# Side-chain edits in a minibinder against a bacterial VapC family toxin

The target is a bacterial VapC family toxin from a type II toxin-antitoxin system.

Target sequence: MRLLLDTHVYLWVRADSDRLPLRFREAIADPRNMKFISSLSTAEIAVKRAVGKLDFDGPMHRPLVELGFDELSFSHEHARVLDSLPLKHRDPFDRMLIAQAIAEGLTLVTVDAKFSQYDVSLLPSV

Starting minibinder sequence: MKNYSPRRQRQIRRARKVRRAAARTLLDLSERYRDTGTATLAQIKRGVAVIDATELRVEDLRA

A model of the two together, with the target as the first chain:
């Protein structure tokens, strides 16, 4: 599989959190799977940190190689897909992440039920 | 705990201030895009790129 983690799941991976569902942990640990993190997740973490919503102060870029993640930048092709998405909810980070997953043929790894409202591939958490 | 020289401490504080300002700008853009449509995707994309640069700067100074 080609996996795209949302920000929360990535933070759980970084923290080795018990909140990470076992099925997600197994898929992320499986060397046959490609793993992606979006540059949008780096931005979302920075925003949350600055407004006091998140106390994570670890490095954002250097661990990607050590953890086996590829960084996915937001492209003009991703923007084109975003323009065609239905307005199911209004969070721009979530909408841009969904657009990346559709455009690149990636499977989203998230526990957020709102993503099921889109025509996007989701990894089952159970 | 990392122990930095007074000059390096000033550099880190300045870099963190720039990072906070960039993050508040991106928050404002995302809220305007979501709520009023008065921000563009191009502005958000530029804001994300600025965040990335400010994060790298802080990481480099703390290395």
């Amino acid at each position: 599989m080609r996996l795209l983690l949302d920000t929360h799941v990535y933070l759980w991976v970084r923290a080795d959190s018990d909140r990470l569902p076992l099925r997600f942990r197994e898929a992320i640990a499986d060397p046959r799977n490609m793993k992606f993190i979006s540059s949008l997740s780096t931005a979302e973490i920075a925003v949350k940190r600055a407004v006091g919503k998140l106390d994570f102060d670890g490095p954002m870029h250097r661990p990607l190689v050590e953890l086996g993640f590829d960084e996915l930048s937001f492209s003009h092709e991703h923007a084109r897909v975003l323009d065609s998405l239905p307005l199911k909810h209004r969070d721009p980070f979530d909408r841009m992440l969904i657009a990346q997953a559709i455009a690149e043929g990636l499977t989203l790894v998230t526990v957020d039920a709102k993503f099921s409202q889109y025509d996007v591939s989701l990894l089952p958490s159970v | 705990m990392k122990n930095y020289s007074p000059r390096r401490q000033r550099q880190i504080r300045r870099a963190r201030k720039v990072r906070r300002a960039a993050a508040r700008t991106l928050l404002d853009l995302s809220e305007r895009y979501r709520d009023t449509g008065t921000a563009t995707l191009a502005q958000i994309k530029r804001g994300v790129a600025v965040i990335d640069a400010t994060e790298l700067r802080v990481e480099d100074l703390r290395a």

All structures and outcomes described here are computed predictions that have not been verified by measurement.

## Polar contacts around the rim

The first mutant carries R34E, in helix 1 of the binder. The original arginine lies against target R90 and forms a hydrogen bond to it through its own backbone. The edit is predicted to diminish binding, so the starting design remains the running best. The mutant cannot be placed reliably on the target, which leaves its contacts unknown. One possibility is that a negative charge is unwelcome beside this target loop, which also contains D91.

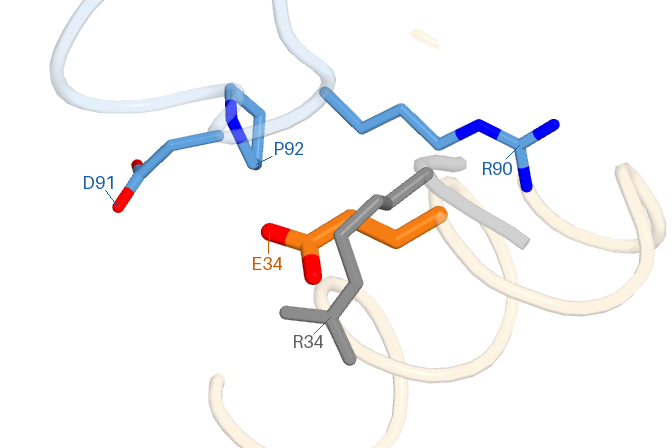
Binder edit R34E beside target R90, D91 and P92, with the old side chain in gray, the new one in orange and target residues in blue. Dashes in these pictures mark polar contacts in a single prediction; the text goes by what most predictions agree on, which may be fewer bonds.

R62P alters the end of binder helix 2, where the arginine forms a salt bridge with target D57 and a hydrogen bond to its backbone. This mutant ranks far lower and is set aside. No dependable binding geometry emerges for it. Proline can supply neither interaction and, lacking an amide hydrogen, may also distort the end of the helix.

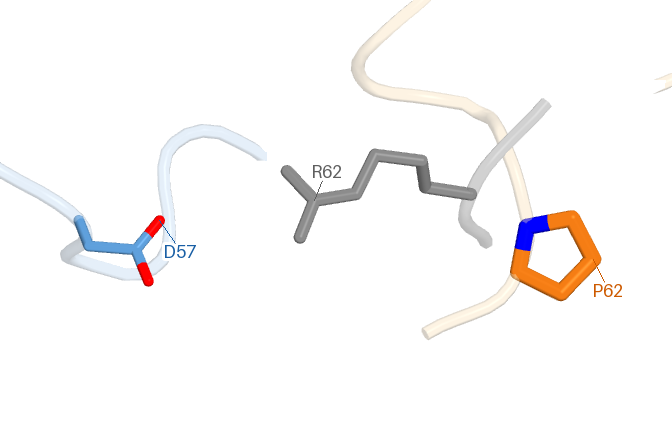
Binder edit R62P with target D57.

In helix 1, R20I replaces an arginine that only grazes target A50. The edit is predicted to be damaging and is not kept. The placement of the mutant is uncertain, and so slight an original contact does not explain the loss.

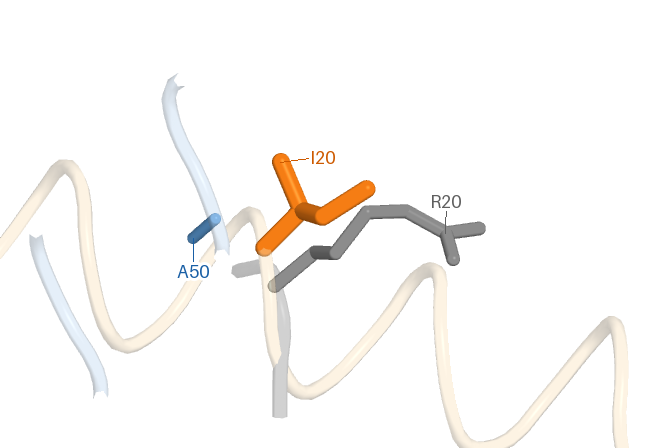
Binder edit R20I with target A50.

L56R changes a helix 2 leucine that rests against target H61. It is predicted to boost binding, and the mutant becomes the running best. The arginine retains the H61 contact and adds a salt bridge with target E71, although binder E59 loses a hydrogen bond to H61. Arginine probably suits this site because its aliphatic stem can stand in for leucine while its charged tip reaches the acid, which also lies close to the negatively charged binder D52.

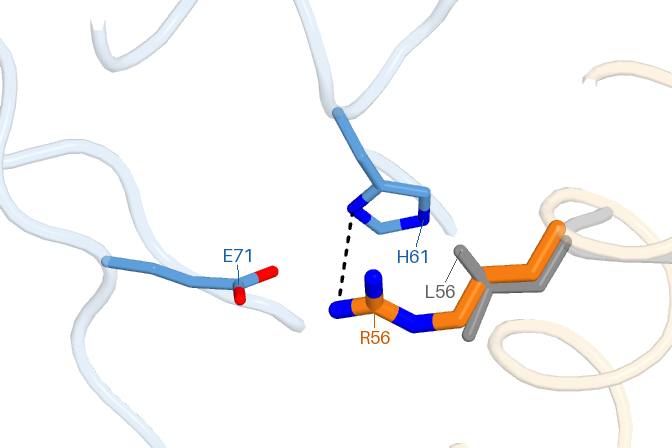
Binder edit L56R with target H61 and E71.

## The target's central helix and the adjoining loop

The edit I51V shortens a helix 2 side chain that sits against target T42, A43 and A46. The mutant ranks higher, and valine is carried forward together with R56. Binder V51 touches only A43, but on helix 1 both R20 and R24 now settle against target A50, and R24 forms a hydrogen bond to its backbone. Binder L41 meanwhile loses contact with target F74. Removing a methyl group plausibly lets the binder seat itself differently, so that the benefit arises away from the edited residue.

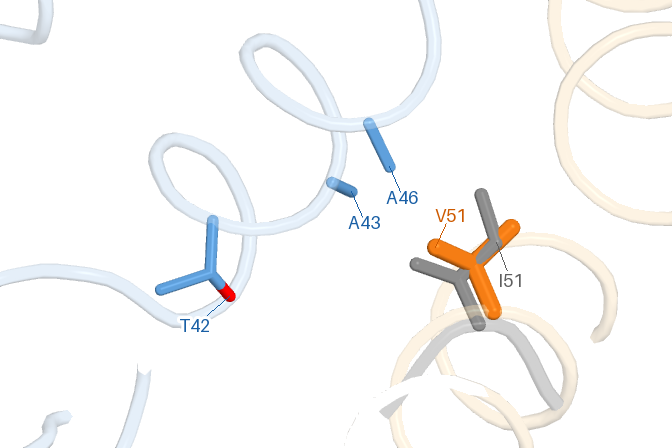
Binder edit I51V with target T42, A43 and A46.

R19V replaces a helix 1 arginine with mixed surroundings: it lies along target R49, close to that residue's like charge, and forms a salt bridge with target D57. Predicted binding is greatly diminished, and R19 stays. Valine makes only a glancing contact with target A46. Elsewhere, binder R56 loses its hydrogen bond to target H61, and binder E59 loses its packing and salt bridge with target R62 while gaining contact with M60. The reach and charge of R19 appear to be worth much more than any relief from repulsion.

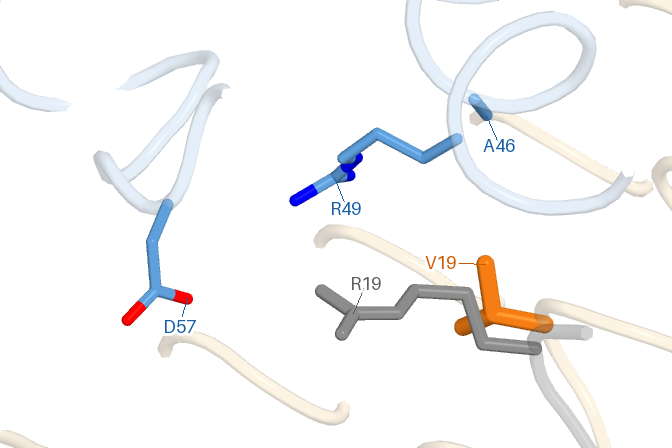
Binder edit R19V with target A46, R49 and D57.

At the binder's C-terminus, A63Y puts an aromatic ring in place of an alanine that scarcely reaches target R62. The ranking is essentially unchanged, and the edit is not adopted. Tyrosine lies against target P59 and R62, but binder R24 loses its packing against target A50, and the backbone of binder E59 loses a hydrogen bond to target R62. These gains and losses may simply cancel.

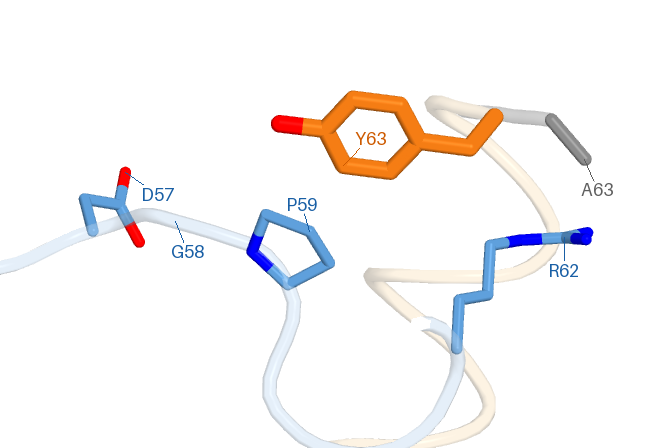
Binder edit A63Y with target D57, G58, P59 and R62.

R56Y returns to helix 2, where the arginine now both contacts and hydrogen-bonds to target H61 while pairing with target E71. The edit is predicted to be severely damaging, so arginine is retained. Tyrosine still leans on H61 but makes neither polar interaction. Binder R19 also loses its packing against target R49, and binder E59 its hydrogen bond to the backbone of target M60. Since leucine, arginine and tyrosine all touch H61, the charge pair with E71 is the likeliest source of arginine's advantage.

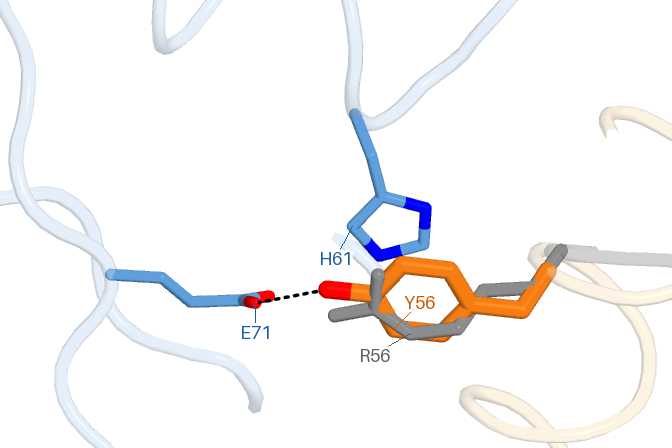
Binder edit R56Y with target H61 and E71.

With R20V, a small branched side chain replaces the helix 1 arginine that now rests on target A50. The edit is predicted to be tolerated, without displacing the running best. Valine only brushes A50, which suggests that packing from position 20 matters little while binder R24 holds the A50 backbone. The contacts do not show why valine fares differently from isoleucine, though the two enter different backgrounds.

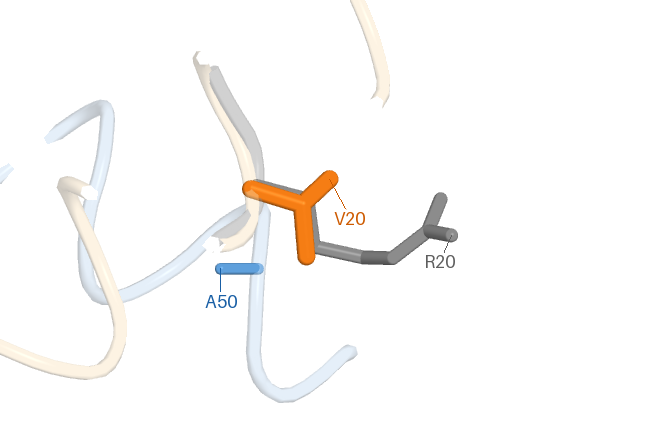
Binder edit R20V with target A50.

E59Q removes a charge from helix 2 while preserving the shape of the side chain. The glutamate contacts target P59, H61 and R62, forms hydrogen bonds to the backbone of M60, H61 and R62, and further engages target R62 through a salt bridge and its own backbone. The mutant ranks far below the running best and is discarded. Its bound arrangement cannot be predicted with confidence. A carboxylate is probably better suited than a neutral amide to a run of backbone NH groups with an arginine alongside.

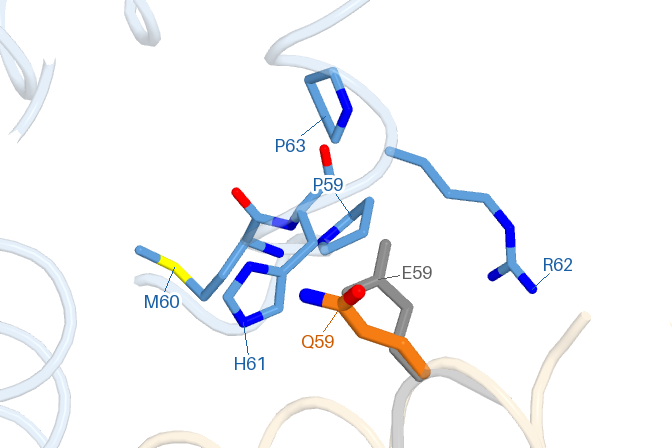
Binder edit E59Q, laid onto the earlier design's pose, with target P59, M60, H61, R62 and P63.

R24L exchanges the helix 1 arginine that touches target A50 and hydrogen-bonds to its backbone for a leucine. This edit is predicted to be advantageous, and it joins R56 and V51 in the running best. Leucine keeps the contact with A50, while binder R20 takes over the hydrogen bond. The gain may come from a better division of labor, with a helix-favoring nonpolar residue covering the alanine and a nearby arginine satisfying its carbonyl.

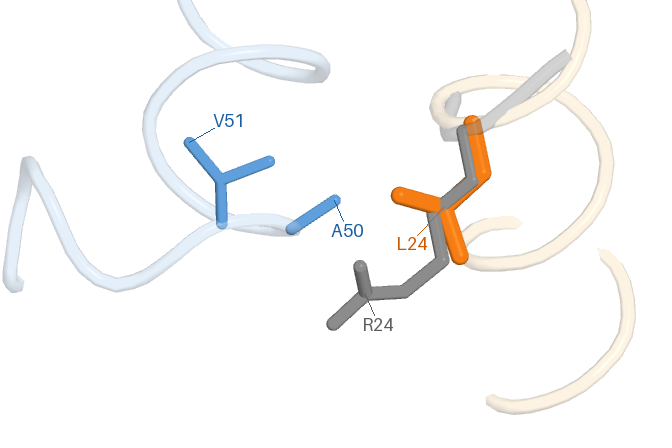
Binder edit R24L with target A50 and V51.

E59D shortens by one methylene the binder glutamate that engages the target from P59 to R62. Predicted binding is about the same, and glutamate stays. Aspartate contacts target P59 and M60 and keeps the hydrogen bonds to the M60 and H61 backbone, but has none of the interactions with target R62. The essential feature therefore seems to be a carboxylate facing the backbone, with the salt bridge dispensable.

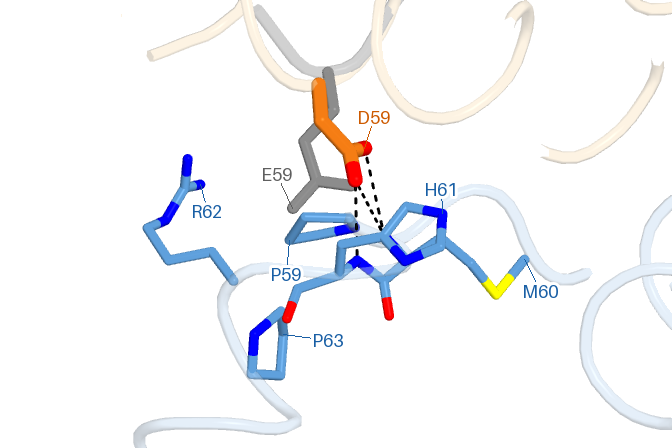
Binder edit E59D with target P59, M60, H61, R62 and P63.

## The target loop around R90 and P92

R34A trims the helix 1 arginine that lies against target R90 down to a methyl group. The mutant ranks about level with the running best, which is left as it is. Alanine makes only marginal contact with target R90 and P92. The arginine side chain apparently contributes little, so the earlier result for R34E more likely reflects the arrival of an acid than the loss of a base.

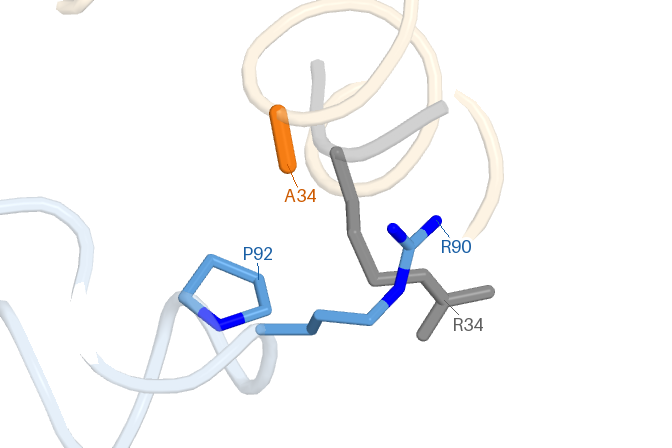
Binder edit R34A with target R90 and P92.

Next to it, Y33F removes the hydroxyl from a binder tyrosine that rests on target P92. The edit is predicted to be neutral and is not carried forward. Phenylalanine meets P92 as well, suggesting that the aromatic ring, a common partner for proline, accounts for this contact without help from the hydroxyl.

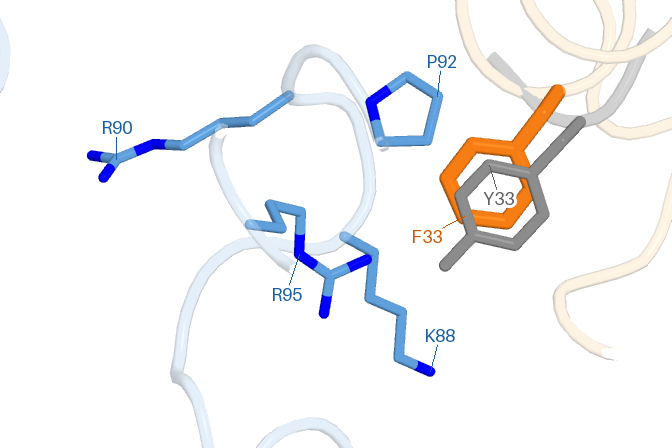
Binder edit Y33F with target K88, R90, P92 and R95.

## Target backbone sites and the patch around L82

E59Q is now made in the background containing L24, where the binder glutamate still bonds to the backbone of target M60, H61 and R62 and pairs with the R62 side chain. The mutant ranks lower and is rejected. Glutamine retains only a contact with target P59, and a distant new hydrogen bond from the backbone of binder R34 to target R90 evidently does not compensate. Set beside the tolerated aspartate, this implies that charge matters more than length at position 59.

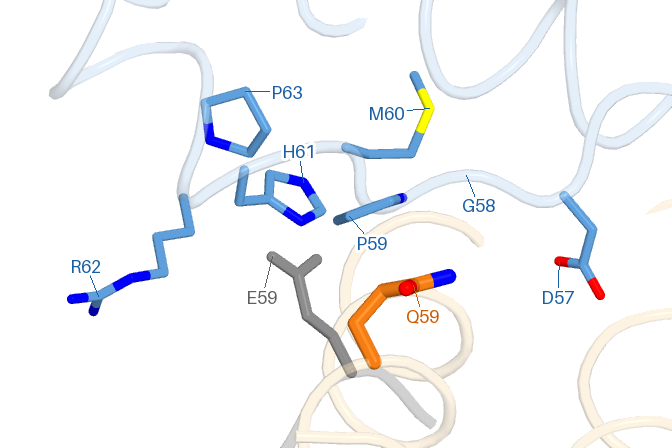
Binder edit E59Q with target D57, G58, P59, M60, H61, R62 and P63.

R20D reverses the charge of the helix 1 arginine, which in this background both touches target A50 and hydrogen-bonds to its backbone. Binding is predicted to diminish, and the running best keeps R20. Aspartate hardly reaches A50, and binder E59 loses its packing against target R62. A short acid cannot donate a hydrogen bond to a carbonyl, and with leucine at position 24 there is probably no neighbor to take over that role.

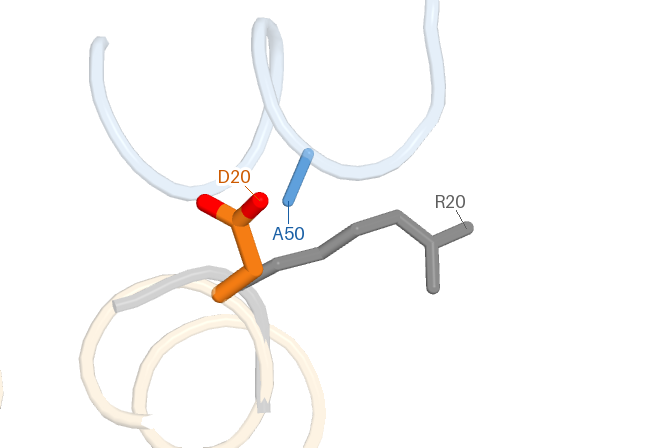
Binder edit R20D with target A50.

In helix 2, L41D introduces an acid where leucine lies against the nonpolar target residues L82 and M96. The edit is predicted to be tolerated, although leucine is kept. Aspartate still touches L82 but sits near the like charge of target D83. Binder Y33 gains a hydrogen bond to target R95 and binder R34 a salt bridge with target D91, while binder A23 and L24 lose contact with target A46 and A50, respectively. A small shift of the binder may allow the new polar contacts to offset the lost packing.

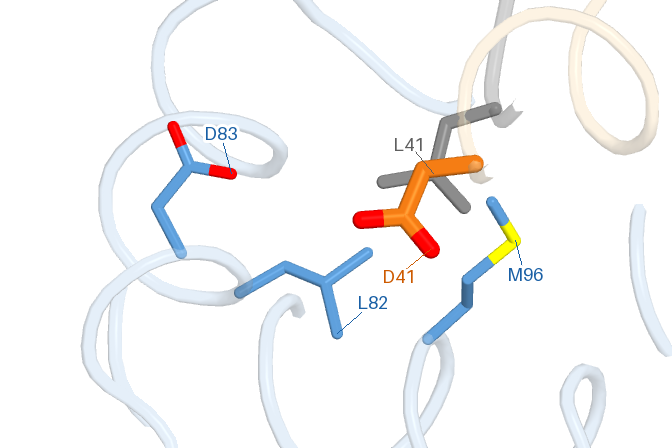
Binder edit L41D with target L82, D83 and M96.

R20Y places an aromatic ring at the helix 1 position where arginine contacts target A50 and bonds to its backbone. The mutant ranks far lower and is dropped. It has no trustworthy placement on the target, so any explanation is tentative. The rigid ring may be unable to reproduce the hydrogen bond, and may also crowd a site that accommodates a flexible arginine or, in an earlier background, a small valine.

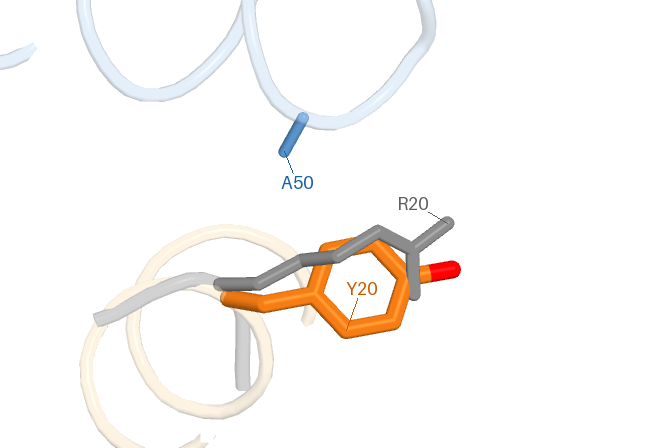
Binder edit R20Y, laid onto the earlier design's pose, with target A50.

## The interface as a whole

The best design overall carries L56R, I51V and R24L. It ranks far higher than the starting design, and its interface is predicted with confidence.

Final minibinder sequence: MKNYSPRRQRQIRRARKVRRAAALTLLDLSERYRDTGTATLAQIKRGVAVVDATERRVEDLRA

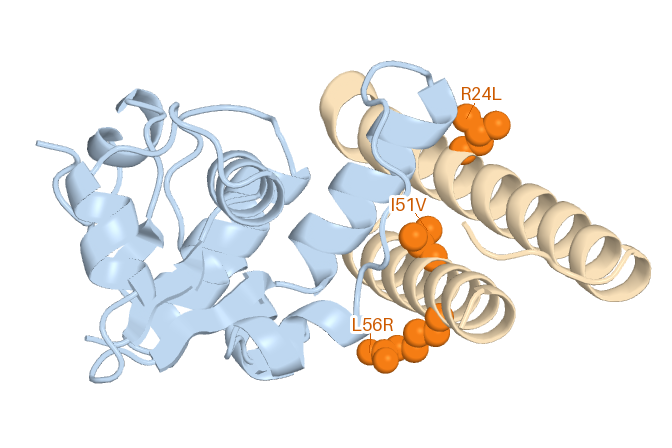
The whole final complex, with the target in pale blue, the binder in pale orange and the side chains that differ from the start as orange spheres.

The predictions favor a binder with a nonpolar center and well-placed charges around it. Binder A23, L26, L27, I44, V48 and V51 cover a target surface that includes A43, A46, V47, F93 and M96. Of these positions only 51 is varied, and there valine is preferred to isoleucine. At target A50, the favored combination is leucine at binder position 24 and an arginine at position 20 that reaches the backbone.

The clearest predicted requirements are polar. Arginines at binder positions 19 and 62 pair with target D57, although the latter is tested only against proline. An arginine at 56 pairs with target E71, and a carboxylate at 59, from either glutamate or aspartate, holds the backbone of target M60 and H61. Binder positions 33, 34, 41 and 63 appear more permissive, accepting phenylalanine, alanine, aspartate and tyrosine, respectively. The predictions argue against a neutral amide at 59, valine at 19, tyrosine at 56, proline at 62, an acid at 20 or 34, and isoleucine or tyrosine at 20.